User: The target is a DUF86 domain-containing protein from Pseudomonadota.

Target sequence: MSTDRAPAHLADMLGFSEELQSLVVGLSPTEFQSQRVLCLAVEKLFINLGEAAARMGDSNVQFPQIPWRQIIGLRNILAHGYEQVAHEILYQTIVQELPALSESLRVALQVRVHGSTVSGSL

Starting minibinder: MTKEEMVEELARRLELPPEEAEEFRRNAAEALEEAEARQPPGAPLTPGQVLFKLFMVLIASPNVTDRKLEAFFEFAREVLQ

The predicted pose of the binder on its target:
């Protein structure tokens, strides 16, 4: 019935956000930074998160509380392959920003799946 | 390096025009003030916490460029080494 791809993109973003959070559970910034494979996985997941965010296109205006520019901007940095990326910044983004992002995505997904931009049943 | 010195040095490295530099300083001061308010009394922000807030200010700007991002990460690496 629906050809609307926004729910799929929101679900992808939520999944990446939850996976990122799970990867650093119980780790200090120093412990995270010392684990090269984990740092690379985190970089890739942030790139995937930003790609899903970019695929929202104009649909993102419905959810202005989600920091689209920051998410897409971080993907652009990481896609350039900067070896000097300060992994502490990625760690801080996960622990300080992603819990709220996941909640916003969860709400946005419910709104988009159960209704249009103006006709949600809530 | 104090958080104020970090803000000024980063603004210099970003090569911001005067109007953009003032906007950056204002936004940075607000972000750092909010972060300090969440700290225990007498606990200063760490350099990593300061850099994180400055990063968020930078990437929220409509004027962010690849050059500015490269300058930020170069500065961050120097601060955190």
């Amino acid at each position: 019935m629906s050809t609307d791809r926004a729910p799929a993109h929101l679900a992808d973003m939520l999944g990446f956000s939850e996976e990122l959070q799970s990867l650093v559970v119980g780790l200090s910034p120093t412990e995270f930074q010392s684990q090269r494979v984990l740092c690379l996985a985190v970089e890739k997941l942030f790139i995937n998160l930003g790609e899903a965010a970019a695929r929202m296109g104009d649909s993102n205006v419905q959810f202005p509380q989600i920091p689209w520019r920051q998410i897409i901007g971080l993907r652009n940095i990481l896609a350039h392959g900067y070896e000097q990326v300060a992994h502490e910044i990625l760690y801080q983004t996960i622990v300080q920003e992603l819990p709220a992002l996941s909640e916003s995505l969860r709400v946005a997904l419910q709104v988009r799946v159960h209704g249009s931009t103006v006709s949600g049943s809530l | 390096m104090t958080k104020e010195e970090m803000v000024e040095e980063l603004a210099r490295r970003l090569e911001l025009p005067p109007e953009e530099a003032e906007e950056f300083r204002r936004n940075a001061a607000e972000a750092l003030e909010e972060a300090e308010a969440r700290q225990p009394p007498g606990a200063p922000l760490t350099p990593g916490q300061v850099l994180f807030k400055l990063f968020m200010v930078l990437i929220a700007s409509p004027n962010v460029t690849d050059r500015k991002l490269e300058a930020f990460f170069e500065f961050a690496r120097e601060v955190l080494q």

All structures and outcomes here are computed, so each verdict rests on a model's rating of the interface and not on an experiment.

What does the binder mutation E74R do?

Reply: E74, in the binder's fourth helix, has no consistent contact with the target. The design scores about level with the starting sequence, which remains the reference. R74 finds no lasting partner either, which probably explains why reversing the charge matters so little.

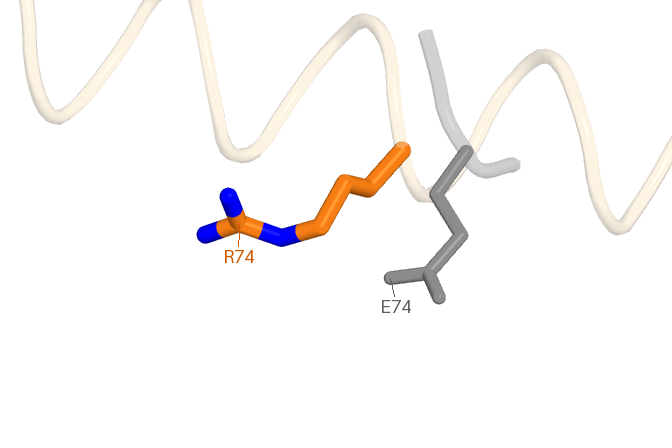
Binder mutation E74R, with the old side chain in gray and the new one in orange; target residues, blue in close-ups, are too distant to appear here. Only one of the repeated predictions is pictured each time, with dashes for its possible hydrogen bonds; the text follows the consensus of the predictions, so the two can differ.

User: What about L69Q+A76I, in the same helix?

Reply: Binder L69 rests against target I77, while binder A76 only grazes target A86. Predicted binding is essentially unchanged, and neither mutation is kept. The glutamine hardly reaches target I77, but the larger isoleucine meets target V85 and I89. A hydrophobic loss and a hydrophobic gain may cancel, though the pair cannot show what each does alone.

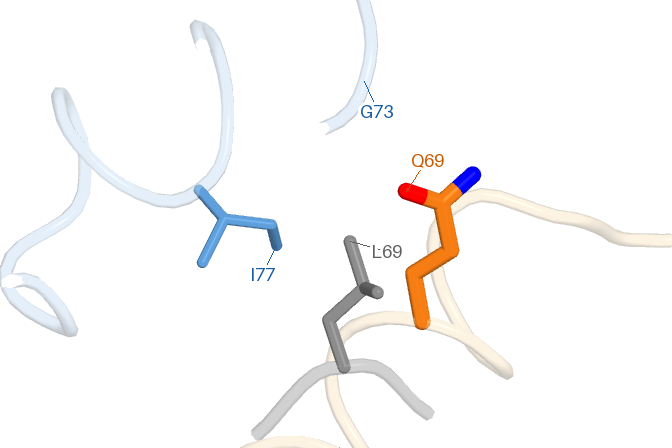
Binder mutation L69Q beside target G73 and I77.

User: How does G48H+L69F fare?

Reply: G48, in the binder's third helix, lightly brushes target E88, and binder L69 lies on target I77. This design scores below the reference and is dropped. It cannot be placed reliably on the target, so there are no trustworthy contacts to explain the result. Both mutations add bulk, and either could be responsible.

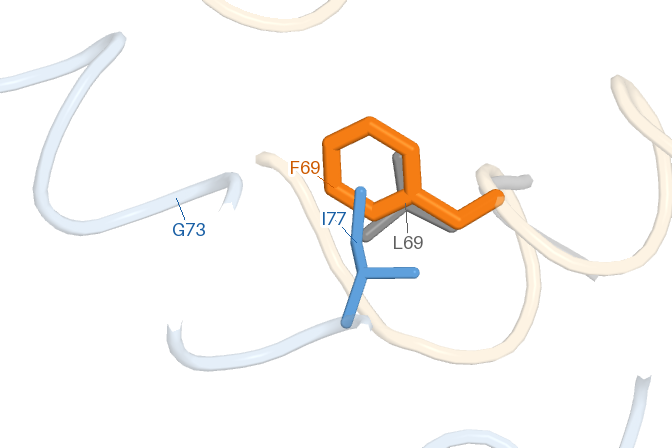
Binder mutation L69F with target G73 and I77.

User: What happens with F52Q?

Reply: F52, in the binder's third helix, lies against target Q92, T93, Q96 and E97. The design is expected to be a much stronger binder and becomes the reference. Q52 stays in contact with Q92, T93 and E97, and adds hydrogen bonds to the last two. Nearby, binder M56 gains a backbone hydrogen bond with target Q70, which binder A60 now touches too.

The likely reason is that this patch of the target is polar. A phenyl ring covers its polar groups without giving them partners, whereas a glutamine amide can both donate and accept hydrogen bonds.

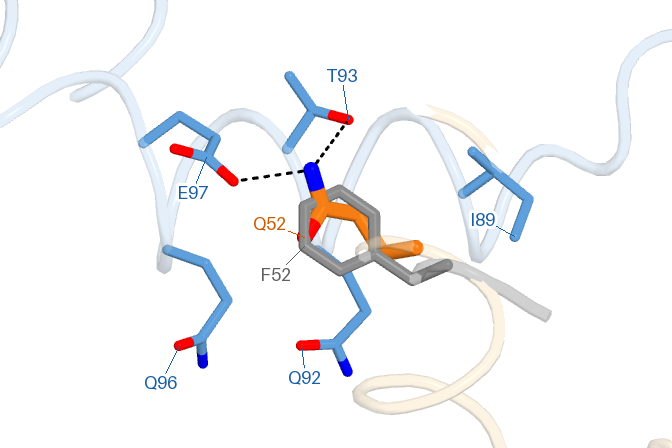
Binder mutation F52Q among target I89, Q92, T93, Q96 and E97.

User: With Q52 in place, what does V64A do?

Reply: V64 sits in the binder loop between the third and fourth helices, without a stable target contact. Predicted binding stays about the same, so the reference keeps its valine. Alanine does not engage the target either, and trimming this side chain appears to cost the interface nothing.

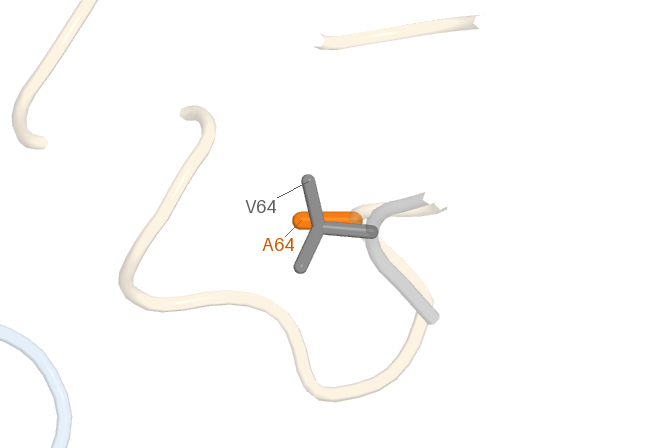
Binder mutation V64A, with no target residue near enough to draw.

User: And P62E, in that loop?

Reply: Binder P62 just skims target R69. The design scores on a par with the reference and is not kept. Glutamate could in principle pair with the arginine, but E62 also makes only glancing contact, apparently too little for the charge to count.

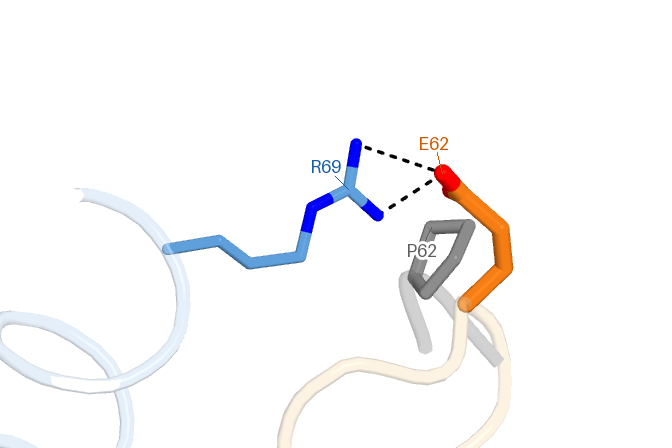
Binder mutation P62E near target R69.

User: What comes of D66E?

Reply: D66, early in the binder's fourth helix, has no regular partner on the target. There is no real change in predicted binding, and D66 stays. With one more methylene, glutamate reaches target Y82, but a flexible, charged side chain touching that ring probably adds little.

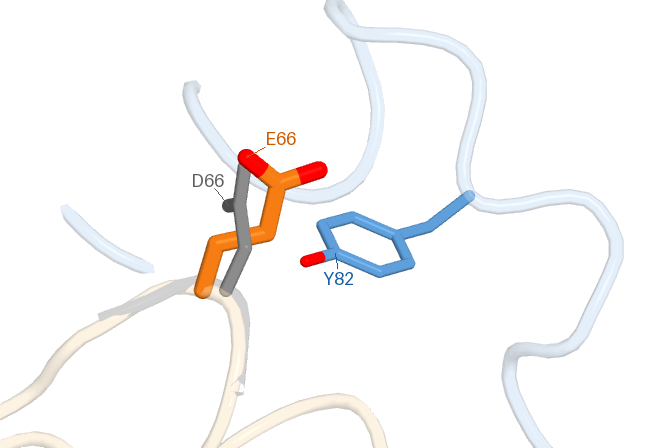
Binder mutation D66E next to target Y82.

User: How about F55Y+V64A?

Reply: F55, in the binder's third helix, sits on a hydrophobic patch formed by target L74, I77 and I89, while binder V64 has no lasting contact. Predicted binding is stronger, and both mutations pass into the new reference.

Y55 keeps the ring's contacts and adds hydrogen bonds to the backbone of target G73 and I77, while A64 remains unengaged. The third helix gains other contacts, including binder M56 with target L74, as the fourth loses some. Since V64A alone makes no difference, the tyrosine is the likely cause, perhaps because it covers the patch and also offers a hydroxyl to the backbone beside it.

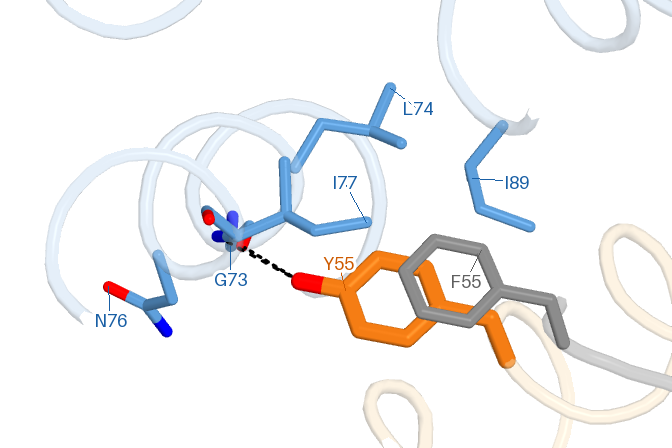
Binder mutation F55Y with target G73, L74, N76, I77 and I89.

User: What is the effect of E70R?

Reply: E70, in the binder's fourth helix, hydrogen-bonds to H80 and Y82 in a target loop and leans on the Y82 ring. The design scores about the same as the reference, which is retained. Arginine loses both bonds and only brushes Y82, suggesting that these bonds bring little net benefit, perhaps because water can replace them.

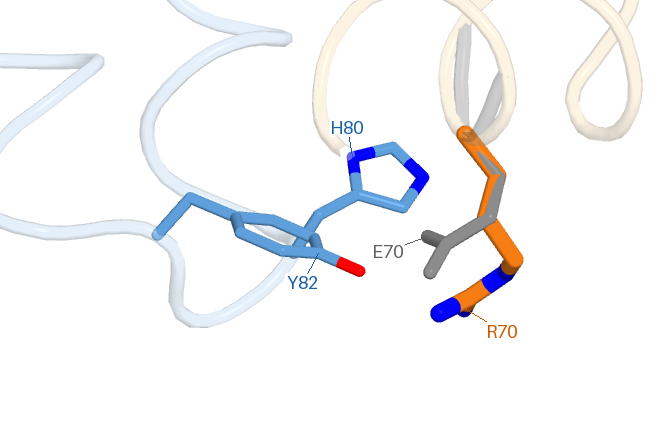
Binder mutation E70R beside target H80 and Y82.

User: What does L69P do?

Reply: In this reference, binder L69 makes only faint contact with target N76 and H80. Predicted binding holds steady, and the leucine stays. Proline settles against H80, and may be tolerated because it lies near the start of the helix, where it tends to be less disruptive. Binder Y55 also loses its hydrogen bonds to the target backbone, a hint that they are not the whole of its value.

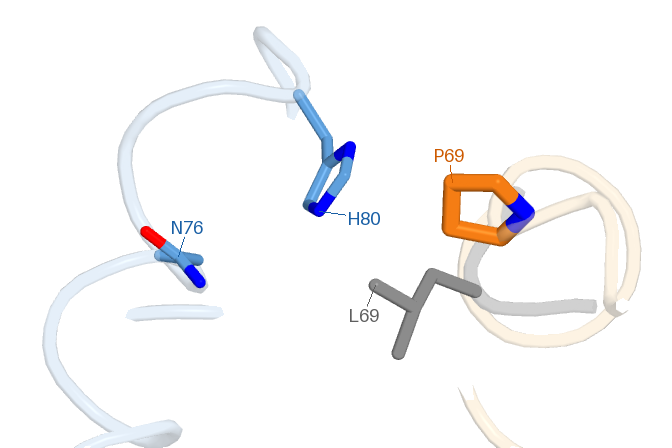
Binder mutation L69P near target N76 and H80.

User: How does Q52N compare?

Reply: Binder Q52 touches target I89, Q92 and T93, and hydrogen-bonds to T93 and E97. The design is expected to be a weaker binder, so Q52 is retained. Asparagine keeps the Q92 contact and the T93 bond, and bonds to the backbone of I89, but the link to E97 is gone. It carries the same amide on a shorter arm, so reach probably matters.

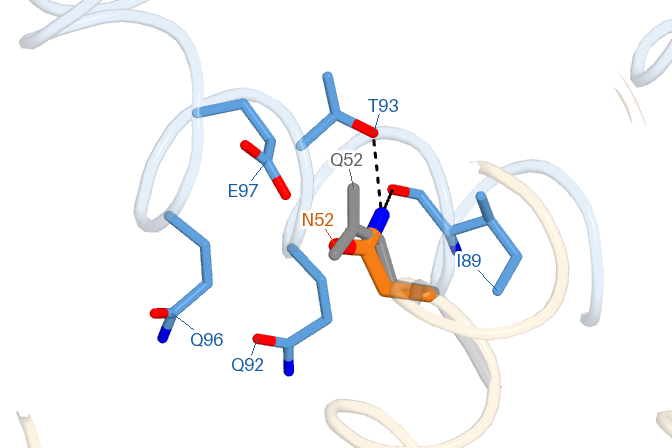
Binder mutation Q52N among target I89, Q92, T93, Q96 and E97.

User: What about I59Y+L69F?

Reply: I59, in the binder's third helix, nestles against target Q70, G73 and L74, and binder L69 grazes target N76 and H80. The pair scores below the reference and is set aside.

Y59 lies along target R69 and G73, with a backbone hydrogen bond to R69 and another bond to N76, while binder F69 meets target H80. However, the hydrogen bonds from binder Q52, Y55 and M56 to target E97, G73 and Q70, respectively, disappear. The added bulk may shift the third helix, but neither mutation can be blamed individually.

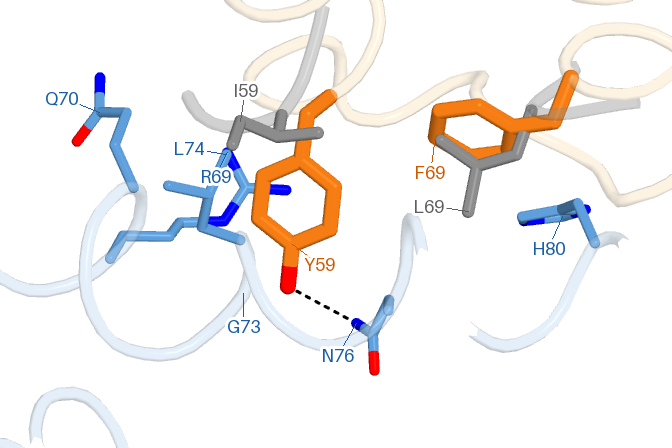
Binder mutations I59Y+L69F with target R69, Q70, G73, L74, N76 and H80.

User: What does E74R do on the current reference?

Reply: Binder E74 now rests against target Y82. The design scores above the reference and takes its place. R74 also lies on Y82, and binder D66, F72 and F73 gain contacts with target H80, I89 and V85, respectively. Binder Y55 loses its hydrogen bonds to the target backbone.

Arginine's flat, positive end group suits an aromatic ring, which may explain the gain. The same mutation is neutral in the starting design, where this position has no settled contact, so its value seems to depend on the mutations made in between.

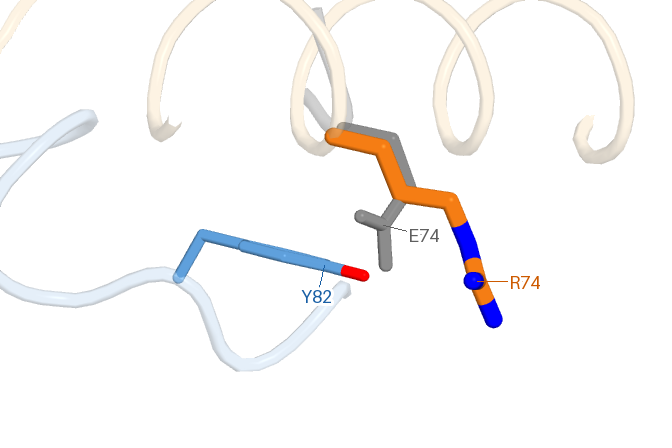
Binder mutation E74R beside target Y82.

User: How does Y55E turn out?

Reply: Binder Y55 covers target L74, I77 and I89. Predicted binding is far weaker, and the tyrosine stays. Glutamate scarcely reaches those residues or target T93, and binder Q52 loses its hydrogen bond to T93. A carboxylate is costly to strip of water and offers little nonpolar surface, so it is probably a poor match for this patch.

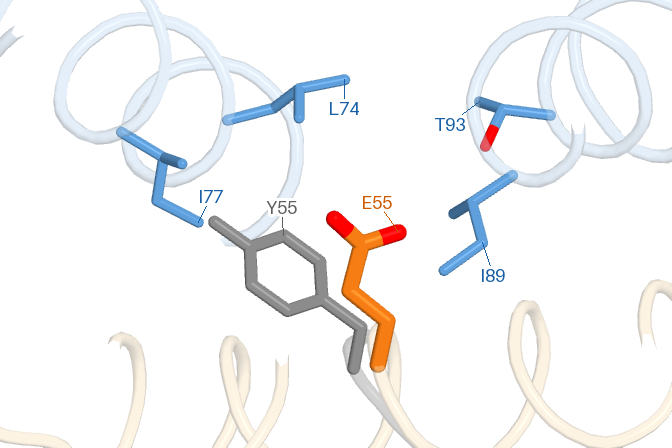
Binder mutation Y55E with target L74, I77, I89 and T93.

User: And Q52T?

Reply: Binder Q52 still contacts target I89, Q92 and T93, with hydrogen bonds to T93 and E97. The threonine design scores below the reference and is not carried forward. T52 touches I89 and Q92 but makes neither bond. As with asparagine, polarity alone seems insufficient without the length to span T93 and E97.

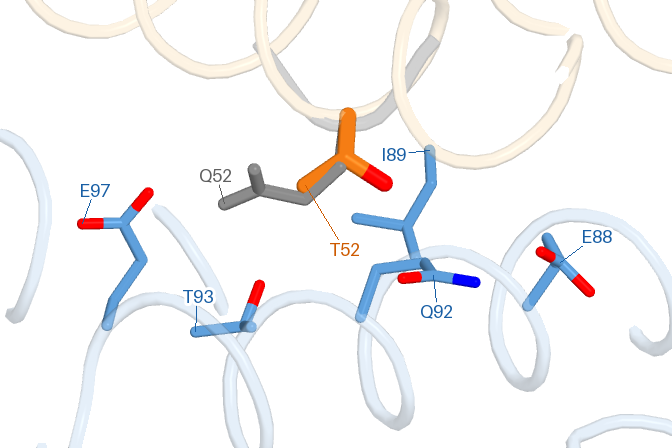
Binder mutation Q52T among target E88, I89, Q92, T93 and E97.

User: What happens with Y55L?

Reply: This replaces the binder ring lying across target L74, I77 and I89. The result is expected to be a much weaker binder, so the reference stands. Leucine makes only marginal contact with the patch, and binder M56 comes away from target L74. Being hydrophobic is apparently not enough, as a shorter, branched side chain does not fill the same space.

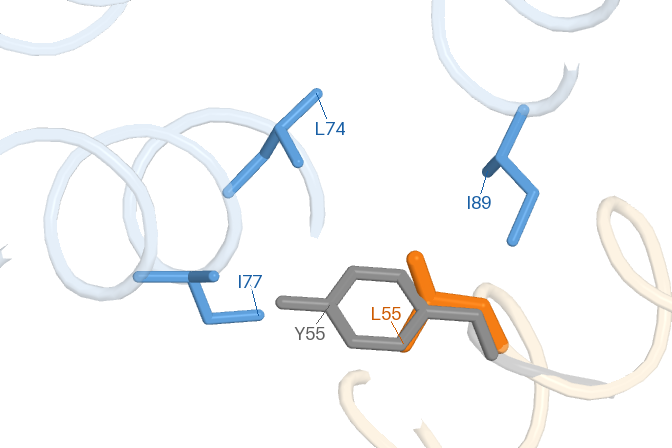
Binder mutation Y55L facing target L74, I77 and I89.

User: What about going back with Y55F?

Reply: Only the hydroxyl is removed from the binder residue covering target L74, I77 and I89. The design scores far below the reference, and Y55 is kept. Phenylalanine touches the same residues, but binder Q52, M56 and D66 lose their contacts with target I89, L74 and H80, respectively.

This isolates the hydroxyl as important, yet the contacts do not fully explain why, since Y55 shows no hydrogen bond to the target in this reference. It may help seat the ring and its neighbors.

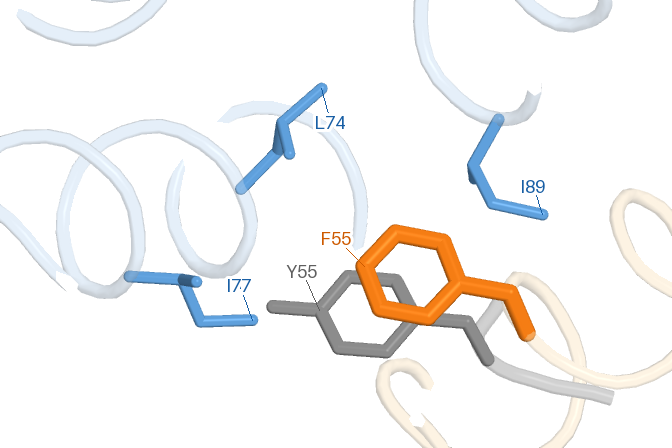
Binder mutation Y55F against target L74, I77 and I89.

User: What does R74M change?

Reply: Binder R74 lies against target Y82. Predicted binding is much the same, and R74 remains. Methionine keeps that contact, so a positive charge appears unnecessary. The advantage over glutamate may instead come from placing a long side chain by the ring without a negative charge.

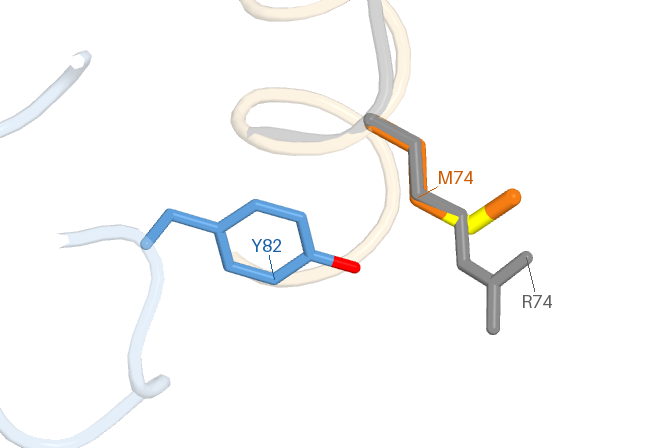
Binder mutation R74M next to target Y82.

User: How does A60G fare?

Reply: A60, at the end of the binder's third helix, makes a backbone hydrogen bond with target R69 and touches target Q70. The design scores about even with the reference, which stays as it is. Glycine loses the Q70 contact but preserves the bond, so the methyl group probably contributes little.

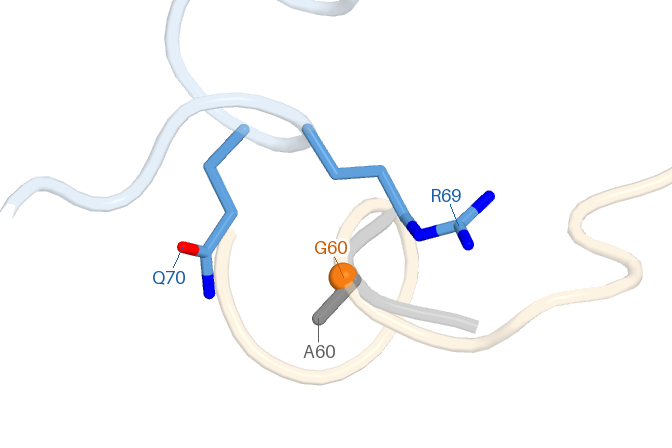
Binder mutation A60G with target R69 and Q70.

User: Which design is best overall?

Reply: It carries F52Q+F55Y+V64A+E74R and is expected to be a far stronger binder than the starting design, with a confidently predicted interface.

Its sequence is: MTKEEMVEELARRLELPPEEAEEFRRNAAEALEEAEARQPPGAPLTPGQVLQKLYMVLIASPNATDRKLEAFFRFAREVLQ

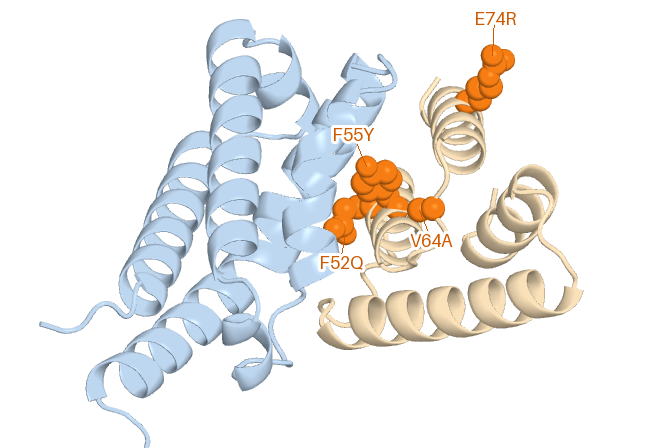
The whole final complex, with the target in pale blue, the binder in pale orange and the side chains that differ from the start as orange spheres.

User: What does this target want from a binder?

Reply: The predictions favor two anchors on the binder's third helix. At position 52 they prefer glutamine, which reaches both T93 and E97 on the target's polar patch. At 55 they prefer tyrosine, with both ring and hydroxyl, over target L74, I77 and I89. Binder M56, I59 and A60 extend this face toward target R69, Q70 and L74.

On the fourth helix, binder F72 and F73 cover target I89, I77, V85 and the H80 and Y82 loop, though neither is varied here. With the anchors in place, arginine or methionine at binder position 74 is favored over glutamate beside target Y82. Binder positions 62, 64, 66 and 70 tolerate the substitutions tried, as does 60.

The predictions argue against phenylalanine or shorter polar residues at binder position 52, and strongly against glutamate, leucine or phenylalanine at 55. Added rings at binder positions 48, 59 and 69 also call for caution, although that evidence comes only from paired mutations.